Scientist: The target is an alkyl hydroperoxide reductase subunit C/thiol specific antioxidant domain-containing protein from bacteria.

Target sequence: MIYKNEEFDLIDEFIDIGYMAEDIEVKDLDDKDLLVKKSNEKRTIQIFLSFPNYEEFKDEINFFDEFINSAKVDISTYLIFDKKINTPKFKKLITIFDTNEDFASLYGTKIVNGKYENCLTKALFIIGKDGAIYHIDMPTNLEKEFNLDVVRVELNRAYQSYTGVGCH

Starting minibinder sequence: HRRLRDKTEREKLLTRLKRLARQYVNLIAPGPGRQELLRFIEAQIEFMNEEELRREIEELKRIIRELDEEEARRRQ

Backbone model:
């Protein structure tokens, strides 16, 4: 992993596409406990989106908020940081804090050395309505922005995979 | 949450190479068939020893960096 010419490593944990996601116990902006379940009660597609910090990535984060806000379907999108920080309120992004390290350890997103030690790496997970992981993007260079065209394709694929049709 | 088991050096290298393989496949094969290609590559990785894993990690890091740099040039 590289950011601004500095190398770093991630925690040696791996979660795979096609397997069930993991529930995470987090804190919200009001410092209240929240359990984010892999399959929520509203049966929405979920996105777990993490960055090392807000200030260095705020332009991409705000652009992602606009991208989700323009979506025609309901998508529960969680913006995840390792500890409580100040962020604005977003149109669609739900800011949560991985203070228990559930996301860091279960999804393998913790940075373990370098300038951003103990922060979460840049990562994106798409979780279908059934709680399965459909897409994972963890860029090896954190200066590389997520490709939103790819995200759109993978969201559509995850949506189509859960139709609930009772024919046959 | 349960405490994670201590991992051997080979298991750590295996995790690192699988992550790189996923990012590589995301770059070269977006769309249908991506997951099948990834599963095939992961199956090959499972047979590698530590020396092979270290060599493939360094090679794949280089390849991904070159692909990312080429993509960045095209966007400018």
């Amino acid at each position: 992993m590289i950011y601004k010419n500095e190398e770093f490593d991630l925690i040696d944990e791996f979660i795979d596409i096609g397997y069930m996601a993991e529930d995470i116990e987090v804190k919200d902006l009001d410092d209240k406990d929240l359990l984010v379940k892999k399959s929520n009660e509203k049966r929405t597609i979920q996105i777990f989106l993490s960055f090392p910090n807000y200030e260095e990535f705020k332009d991409e984060i705000n652009f992602f908020d606009e991208f989700i806000n323009s979506a025609k379907v309901d998508i529960s999108t969680y913006l995840i940081f390792d500890k409580k920080i100040n962020t604005p309120k977003f149109k669609k992004l739900i800011t949560i804090f991985d203070t228990n390290e559930d996301f860091a350890s279960l999804y393998g997103t913790k940075i373990v050395n370098g300038k951003y030690e103990n922060c979460l790496t840049k990562a994106l997970f798409i979780i279908g309505k059934d709680g399965a992981i459909y897409h994972i993007d963890m860029p090896t260079n954190l200066e590389k922005e997520f490709n939103l065209d790819v995200v759109r394709v993978e969201l559509n694929r995850a949506y189509q995979s859960y139709t609930g049709v009772g024919c046959h | 949450h349960r405490r994670l088991r201590d991992k051997t050096e080979r298991e750590k290298l295996l995790t690192r190479l699988k992550r790189l393989a996923r990012q590589y496949v995301n770059l070269i094969a977006p769309g249908p068939g991506r997951q099948e290609l990834l599963r095939f590559i992961e199956a090959q990785i499972e047979f590698m020893n530590e020396e092979e894993l270290r060599r493939e990690i360094e090679e794949l890091k280089r390849i991904i960096r070159e692909l990312d740099e080429e993509e960045a040039r095209r966007r400018q």

Colleague: Every structure and effect here is computed from a prediction of the interface, rather than measured.

Scientist: What is the predicted net effect on binding of R16Y, in the binder's first helix?

Colleague: A large net loss. R16 forms a salt bridge with the target's D12, and with tyrosine there the complex has no reliable pose. Tyrosine has no positive charge to offer the aspartate, which probably matters. The starting sequence remains the working design.

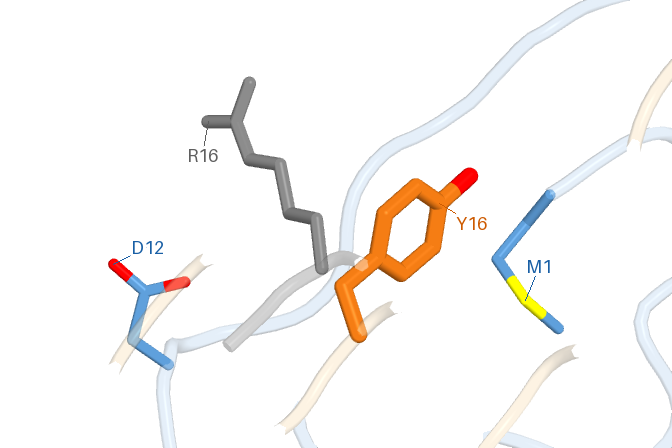
R16Y beside target M1 and D12, with the old side chain in gray, the new one in orange and target residues in blue. Each close-up shows one of several predicted models, with close polar atoms joined by dashes; the description keeps to bonds found in a majority of the models.

Scientist: How would you classify L4I, in the binder's opening loop: enhancing, neutral or detrimental to predicted affinity?

Colleague: Strongly detrimental, so leucine stays. L4 rests against the target's E13, while the isoleucine design cannot be placed with confidence. Isoleucine branches closer to the backbone and may fit differently, but that contact hardly explains so large an effect.

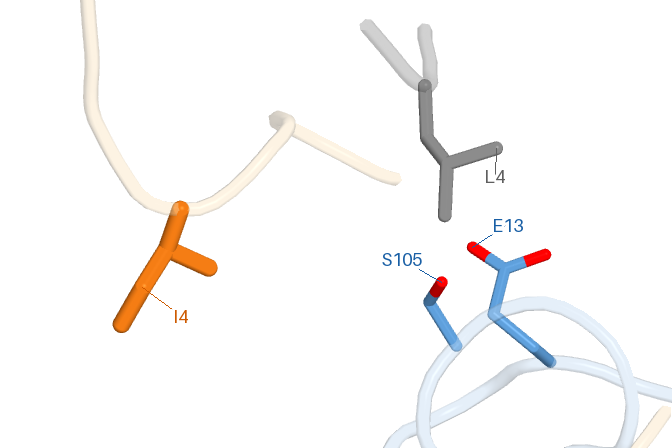
L4I laid onto the earlier design's pose, with target E13 and S105.

Scientist: Is binding predicted to be enhanced by R22K, in the first helix?

Colleague: No, it is greatly diminished, and arginine is kept. R22 lies against the target's F14 and I136 and hydrogen bonds to the backbone of target I15. With lysine, no dependable arrangement emerges. The charge is unchanged, so arginine's reach and its broad, hydrogen-bonding tip seem to count.

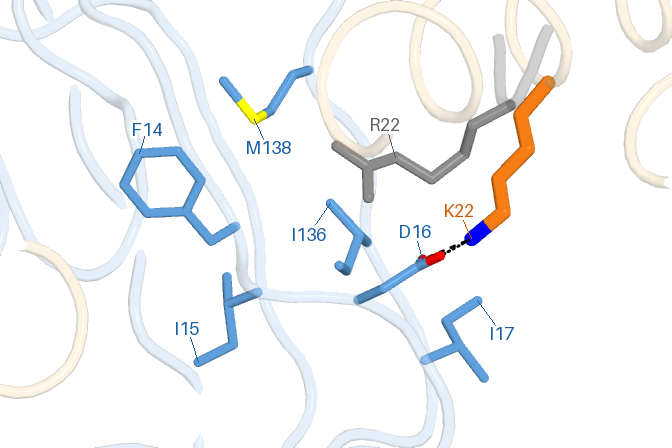
R22K with target F14, I15, D16, I17, I136 and M138.

Scientist: Tell me what E42K, in the second helix, does to modelled affinity.

Colleague: It lowers it sharply. E42 sits near a like charge, the target's D16, and lysine turns that into a salt bridge. Elsewhere, though, binder K7 and K12 lose their contacts with target D12, and K7 loses its salt bridge to target E13. Binder L4 and K7 now touch target F14, and K7 bonds to the E13 backbone. That rearrangement may cost more than the new pair provides. E42 stays.

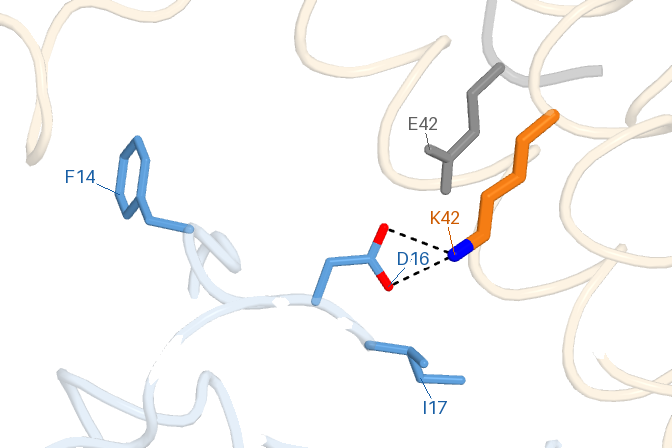
E42K with target F14, D16 and I17.

Scientist: With K18F in the first helix, would the binder be expected to lose its grip?

Colleague: Yes, it would loosen considerably. K18 leans on the target's F14. Two aromatic rings can pack well together, but this design yields no trustworthy pose. Perhaps a rigid ring cannot settle where lysine's flexible chain does. We keep lysine.

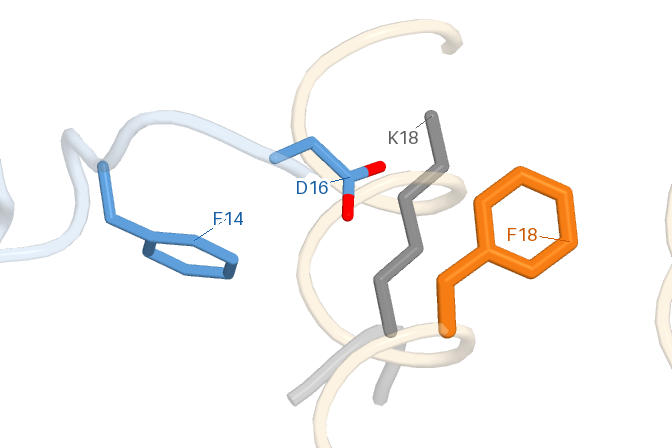
K18F with target F14 and D16.

Scientist: And the net effect on computed binding of L27F, further along that helix?

Colleague: A heavy loss, so it is dropped. L27 only grazes the target's K144, and with phenylalanine the binder's placement becomes uncertain. So light a contact doesn't account for the result, though the larger ring might disturb the binder's own packing.

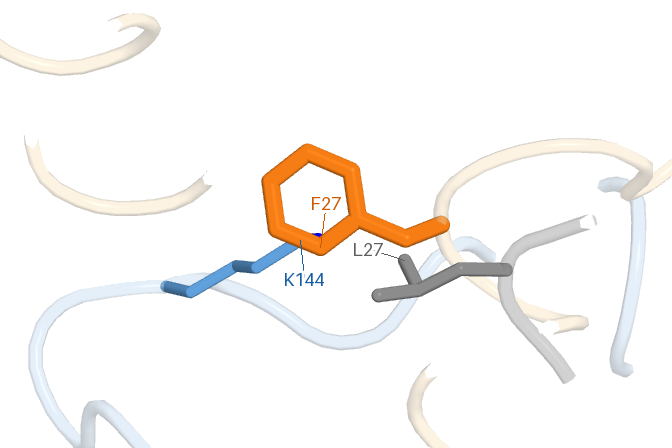
L27F beside target K144.

Scientist: Back in the opening loop, is K7Y predicted to be enhancing, neutral or detrimental?

Colleague: Very detrimental. K7 hydrogen bonds to the backbone of the target's D12 and forms a salt bridge with target E13. The tyrosine design has no convincing docked position. Lysine's slim chain and charged tip appear well matched to this acidic loop, and it stays.

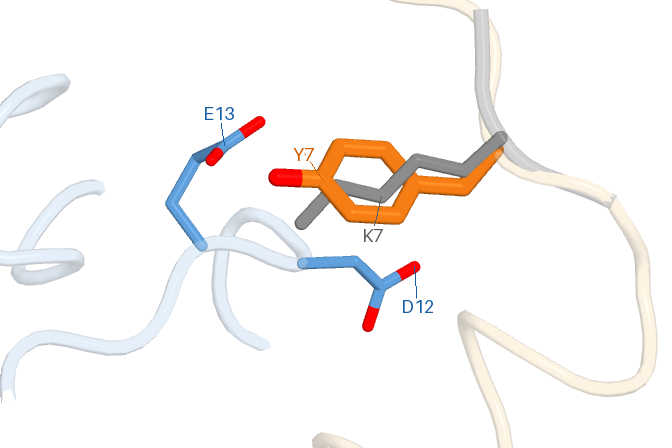
K7Y laid onto the earlier design's pose, with target D12 and E13.

Scientist: Does P30I, in the loop between the first two helices, enhance predicted binding?

Colleague: Yes, and it becomes the working design. Neither proline nor isoleucine touches the target steadily here, so the effect looks indirect, perhaps through a less constrained backbone. Binder R22 gains a salt bridge to target D16, binder T15 takes up packing against target F14 as binder R19 and R22 release it, and binder K7 trades its backbone hydrogen bond with target D12 for packing.

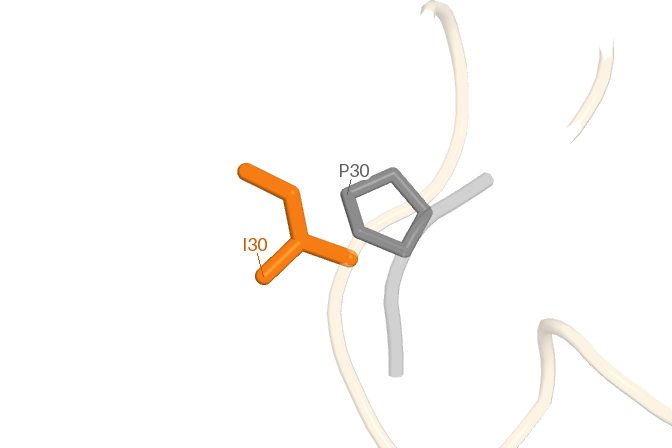
P30I, with no target residue close enough to be drawn.

Scientist: On that background, tell me what N26H does to expected affinity.

Colleague: It lowers it a great deal, and asparagine is retained. From the first helix, N26 hydrogen bonds to the backbone of the target's I136, in a strand. Histidine leaves the pose unresolved. It can hydrogen bond too, but a backbone partner demands precise geometry, which the compact amide probably meets best.

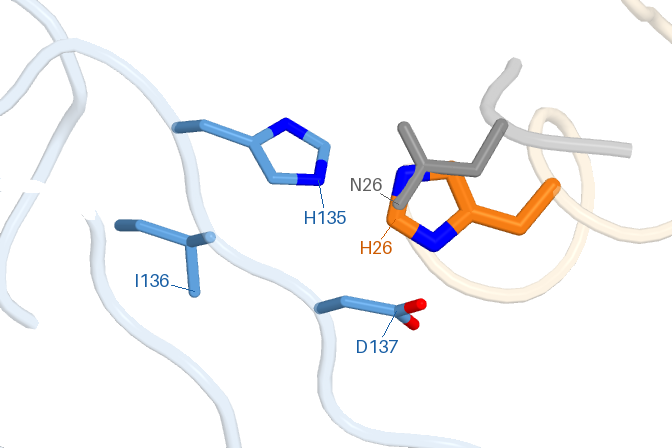
N26H with target H135, I136 and D137.

Scientist: Would R34L, in the second helix, weaken the modelled grip?

Colleague: Yes, markedly. R34 hydrogen bonds to the target's H135, and both packs against and forms a salt bridge with target E154. Leucine makes no lasting contact, and the binder shifts. Some packing appears elsewhere and some disappears, and binder Q23 loses its hydrogen bond to target D137. A long, positive side chain seems to anchor this end, so R34 stays.

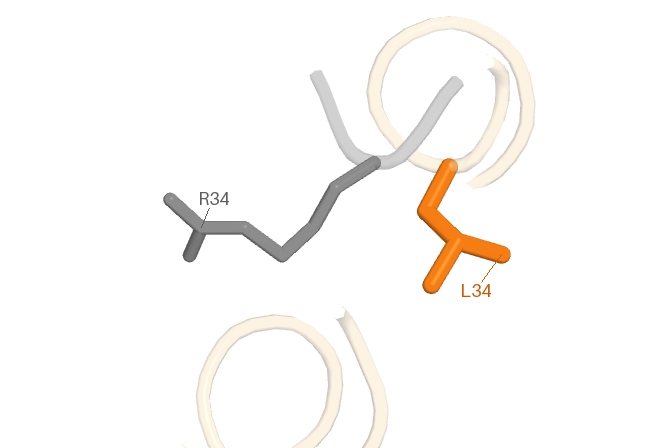
R34L with the old binder laid onto the new pose, and no target residue close enough to be drawn.

Scientist: What is the net predicted change in binding if the working design takes R22F?

Colleague: A large loss, and we keep arginine. Phenylalanine packs against the target's F14, D16, I17 and I136, but gives up the hydrogen bond to the target's I15 backbone and the salt bridge to D16. Binder R39 also loses its bonds to target D16 and I17. Taken with R22K, this suggests that neither packing nor charge alone replaces arginine.

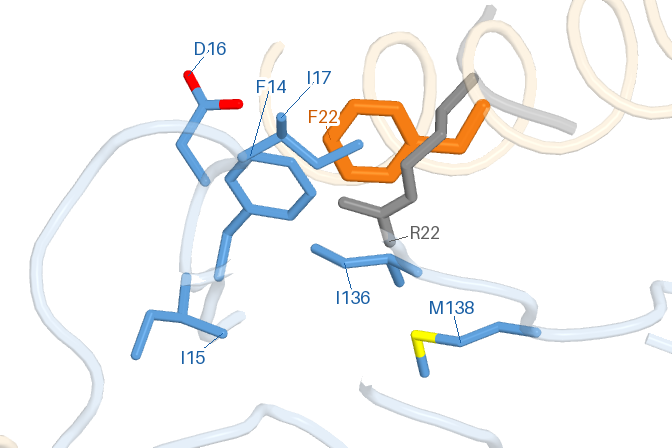
R22F with target F14, I15, D16, I17, I136 and M138.

Scientist: Classify the computed effect on affinity of I64K, in the third helix.

Colleague: Severely detrimental, so isoleucine remains. I64 sits against the target's T140, and the lysine design finds no well-defined position. A charged group may be a poor substitute at a nonpolar contact, or it may unsettle the binder's helices.

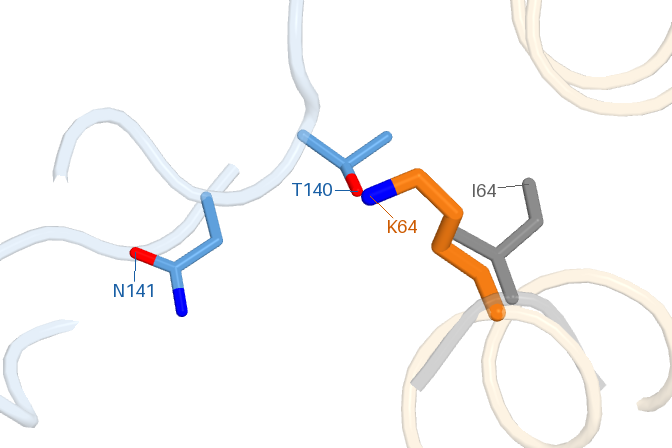
I64K laid onto the earlier design's pose, with target T140 and N141.

Scientist: Is binding expected to improve with Q23E, in the first helix?

Colleague: No, it falls steeply. Q23 hydrogen bonds to the target's D137 and the backbone of M138, and packs against M138. Glutamate instead touches target P139 and hydrogen bonds to T140, while binder I64 loses its contact with T140. Glutamate lacks the amide's hydrogen bond donor and would repel D137, which plausibly explains the move. Glutamine stays.

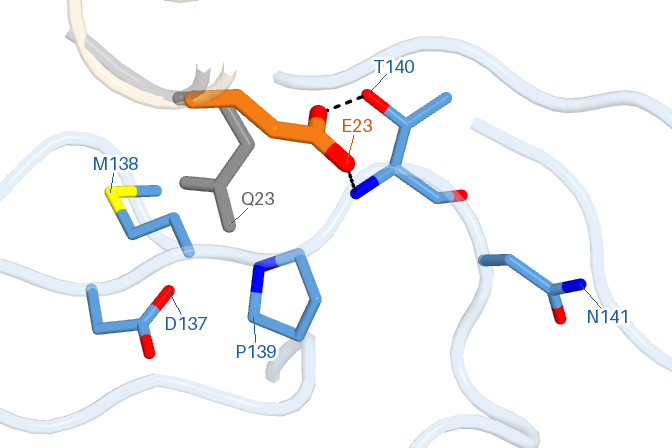
Q23E with target D137, M138, P139, T140 and N141.

Scientist: Tell me what E71Q, in the third helix, does to predicted affinity.

Colleague: It leaves it about unchanged. E71's salt bridge with the target's K144 becomes a hydrogen bond from glutamine. A neutral polar partner seems sufficient, possibly because binder D68 can also pair with that lysine. With no clear gain, the working design keeps E71.

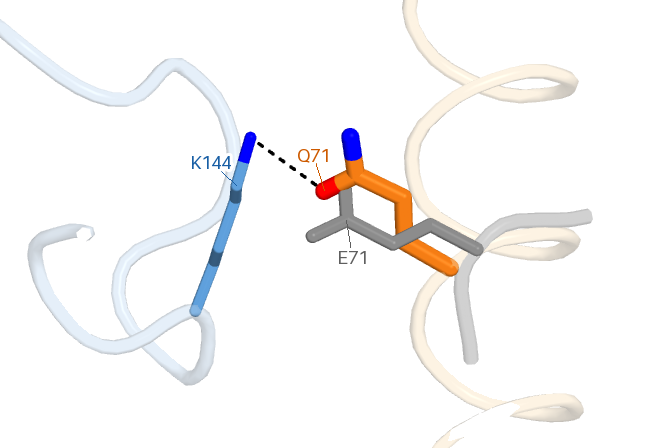
E71Q beside target K144.

Scientist: If position 26 is changed with N26R, does the predicted grip loosen?

Colleague: Yes, drastically. Asparagine has its hydrogen bond to the target's I136 backbone, whereas arginine gives no credible pose. Both histidine and arginine are larger than asparagine, so the space against this strand may only suit a small polar group. N26 is kept.

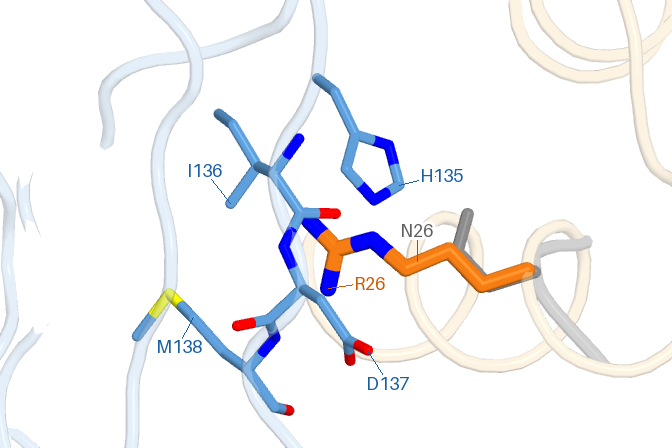
N26R laid onto the earlier design's pose, with target H135, I136, D137 and M138.

Scientist: What does R34N amount to for modelled binding?

Colleague: A substantial net loss, so arginine stays. Asparagine holds neither the target's H135 nor E154, and binder Q23 loses its hydrogen bonds to target D137 and M138. As with leucine, a shorter, uncharged residue gives up this contact and disturbs Q23. Polarity alone apparently cannot replace arginine's length and charge.

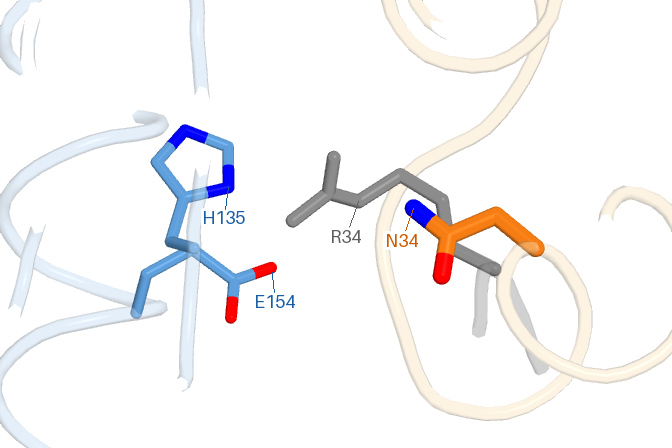
R34N with target H135 and E154.

Scientist: Where does K7R fall for expected affinity: enhancing, neutral or detrimental?

Colleague: Highly detrimental. In the working design, K7 packs against the target's D12 and pairs with target E13. Arginine preserves the charge, yet the complex cannot be positioned reliably. Since tyrosine also fares badly, the site may have little tolerance for a broader side chain. Lysine is retained.

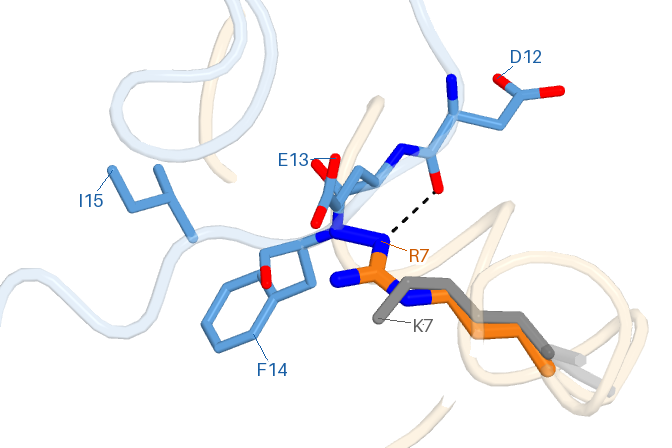
K7R with target D12, E13, F14 and I15.

Scientist: Does T15I, in the first helix, enhance computed binding?

Colleague: Yes, and it joins the working design. Threonine touches the target's D12 and F14, and isoleucine keeps both while adding E13. Binder K7 regains its hydrogen bond to the D12 backbone, and binder R19 packs against F14 and bonds to the backbone of target G108. Isoleucine retains threonine's branching with more nonpolar surface, which likely seats the helix better against this loop.

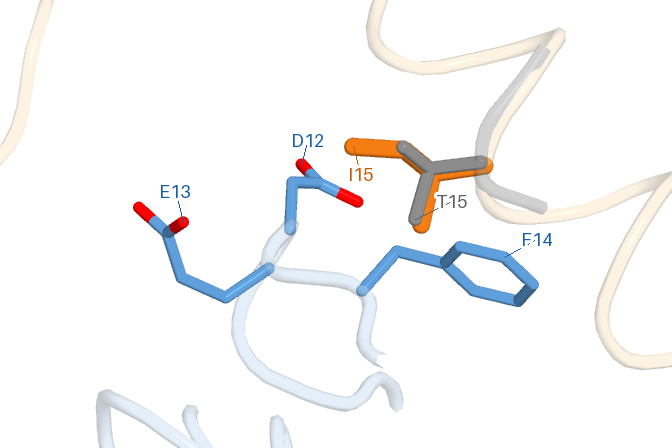
T15I with target D12, E13 and F14.

Scientist: Which design comes out best overall?

Colleague: The one carrying P30I and T15I. Its predicted binding is far better than the starting design's, and its interface is modelled with confidence. In this complex, binder I30 also packs against the target's V150.

Final sequence: HRRLRDKTEREKLLIRLKRLARQYVNLIAIGPGRQELLRFIEAQIEFMNEEELRREIEELKRIIRELDEEEARRRQ

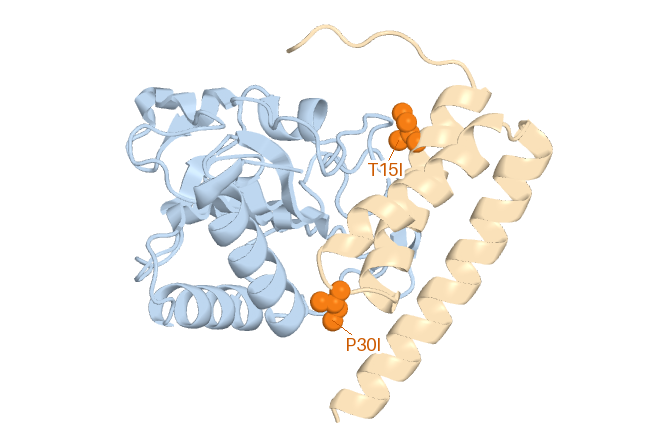
The whole final complex, with the target in pale blue, the binder in pale orange and the side chains that differ from the start as orange spheres.

Scientist: So what does this target want from a binder?

Colleague: Along the target's loop from D12 to D16, the predictions favor positive charges of particular shapes: lysine at binder positions 7 and 18, and arginine at 16 and 22. Binder R19 also bonds to the target backbone there, though no substitution tests it. Nonpolar packing is favored from leucine at 4 and isoleucine at 15.

Along the target's H135 to M138 stretch, they favor neutral amides, binder Q23 and N26, with binder R34 spanning target H135 and E154. Isoleucine is preferred at binder position 64, against target T140, and over proline at 30. Binder position 71 accepts glutamate or glutamine opposite target K144.

They disfavor aromatic replacements at binder positions 7, 16, 18, 22 and 27, larger residues at 26, shorter uncharged ones at 34, and added charge at 23 or 64. Even swapping lysine and arginine can be costly, and a new salt bridge, as at position 42, can come with weaker predicted binding when other contacts rearrange.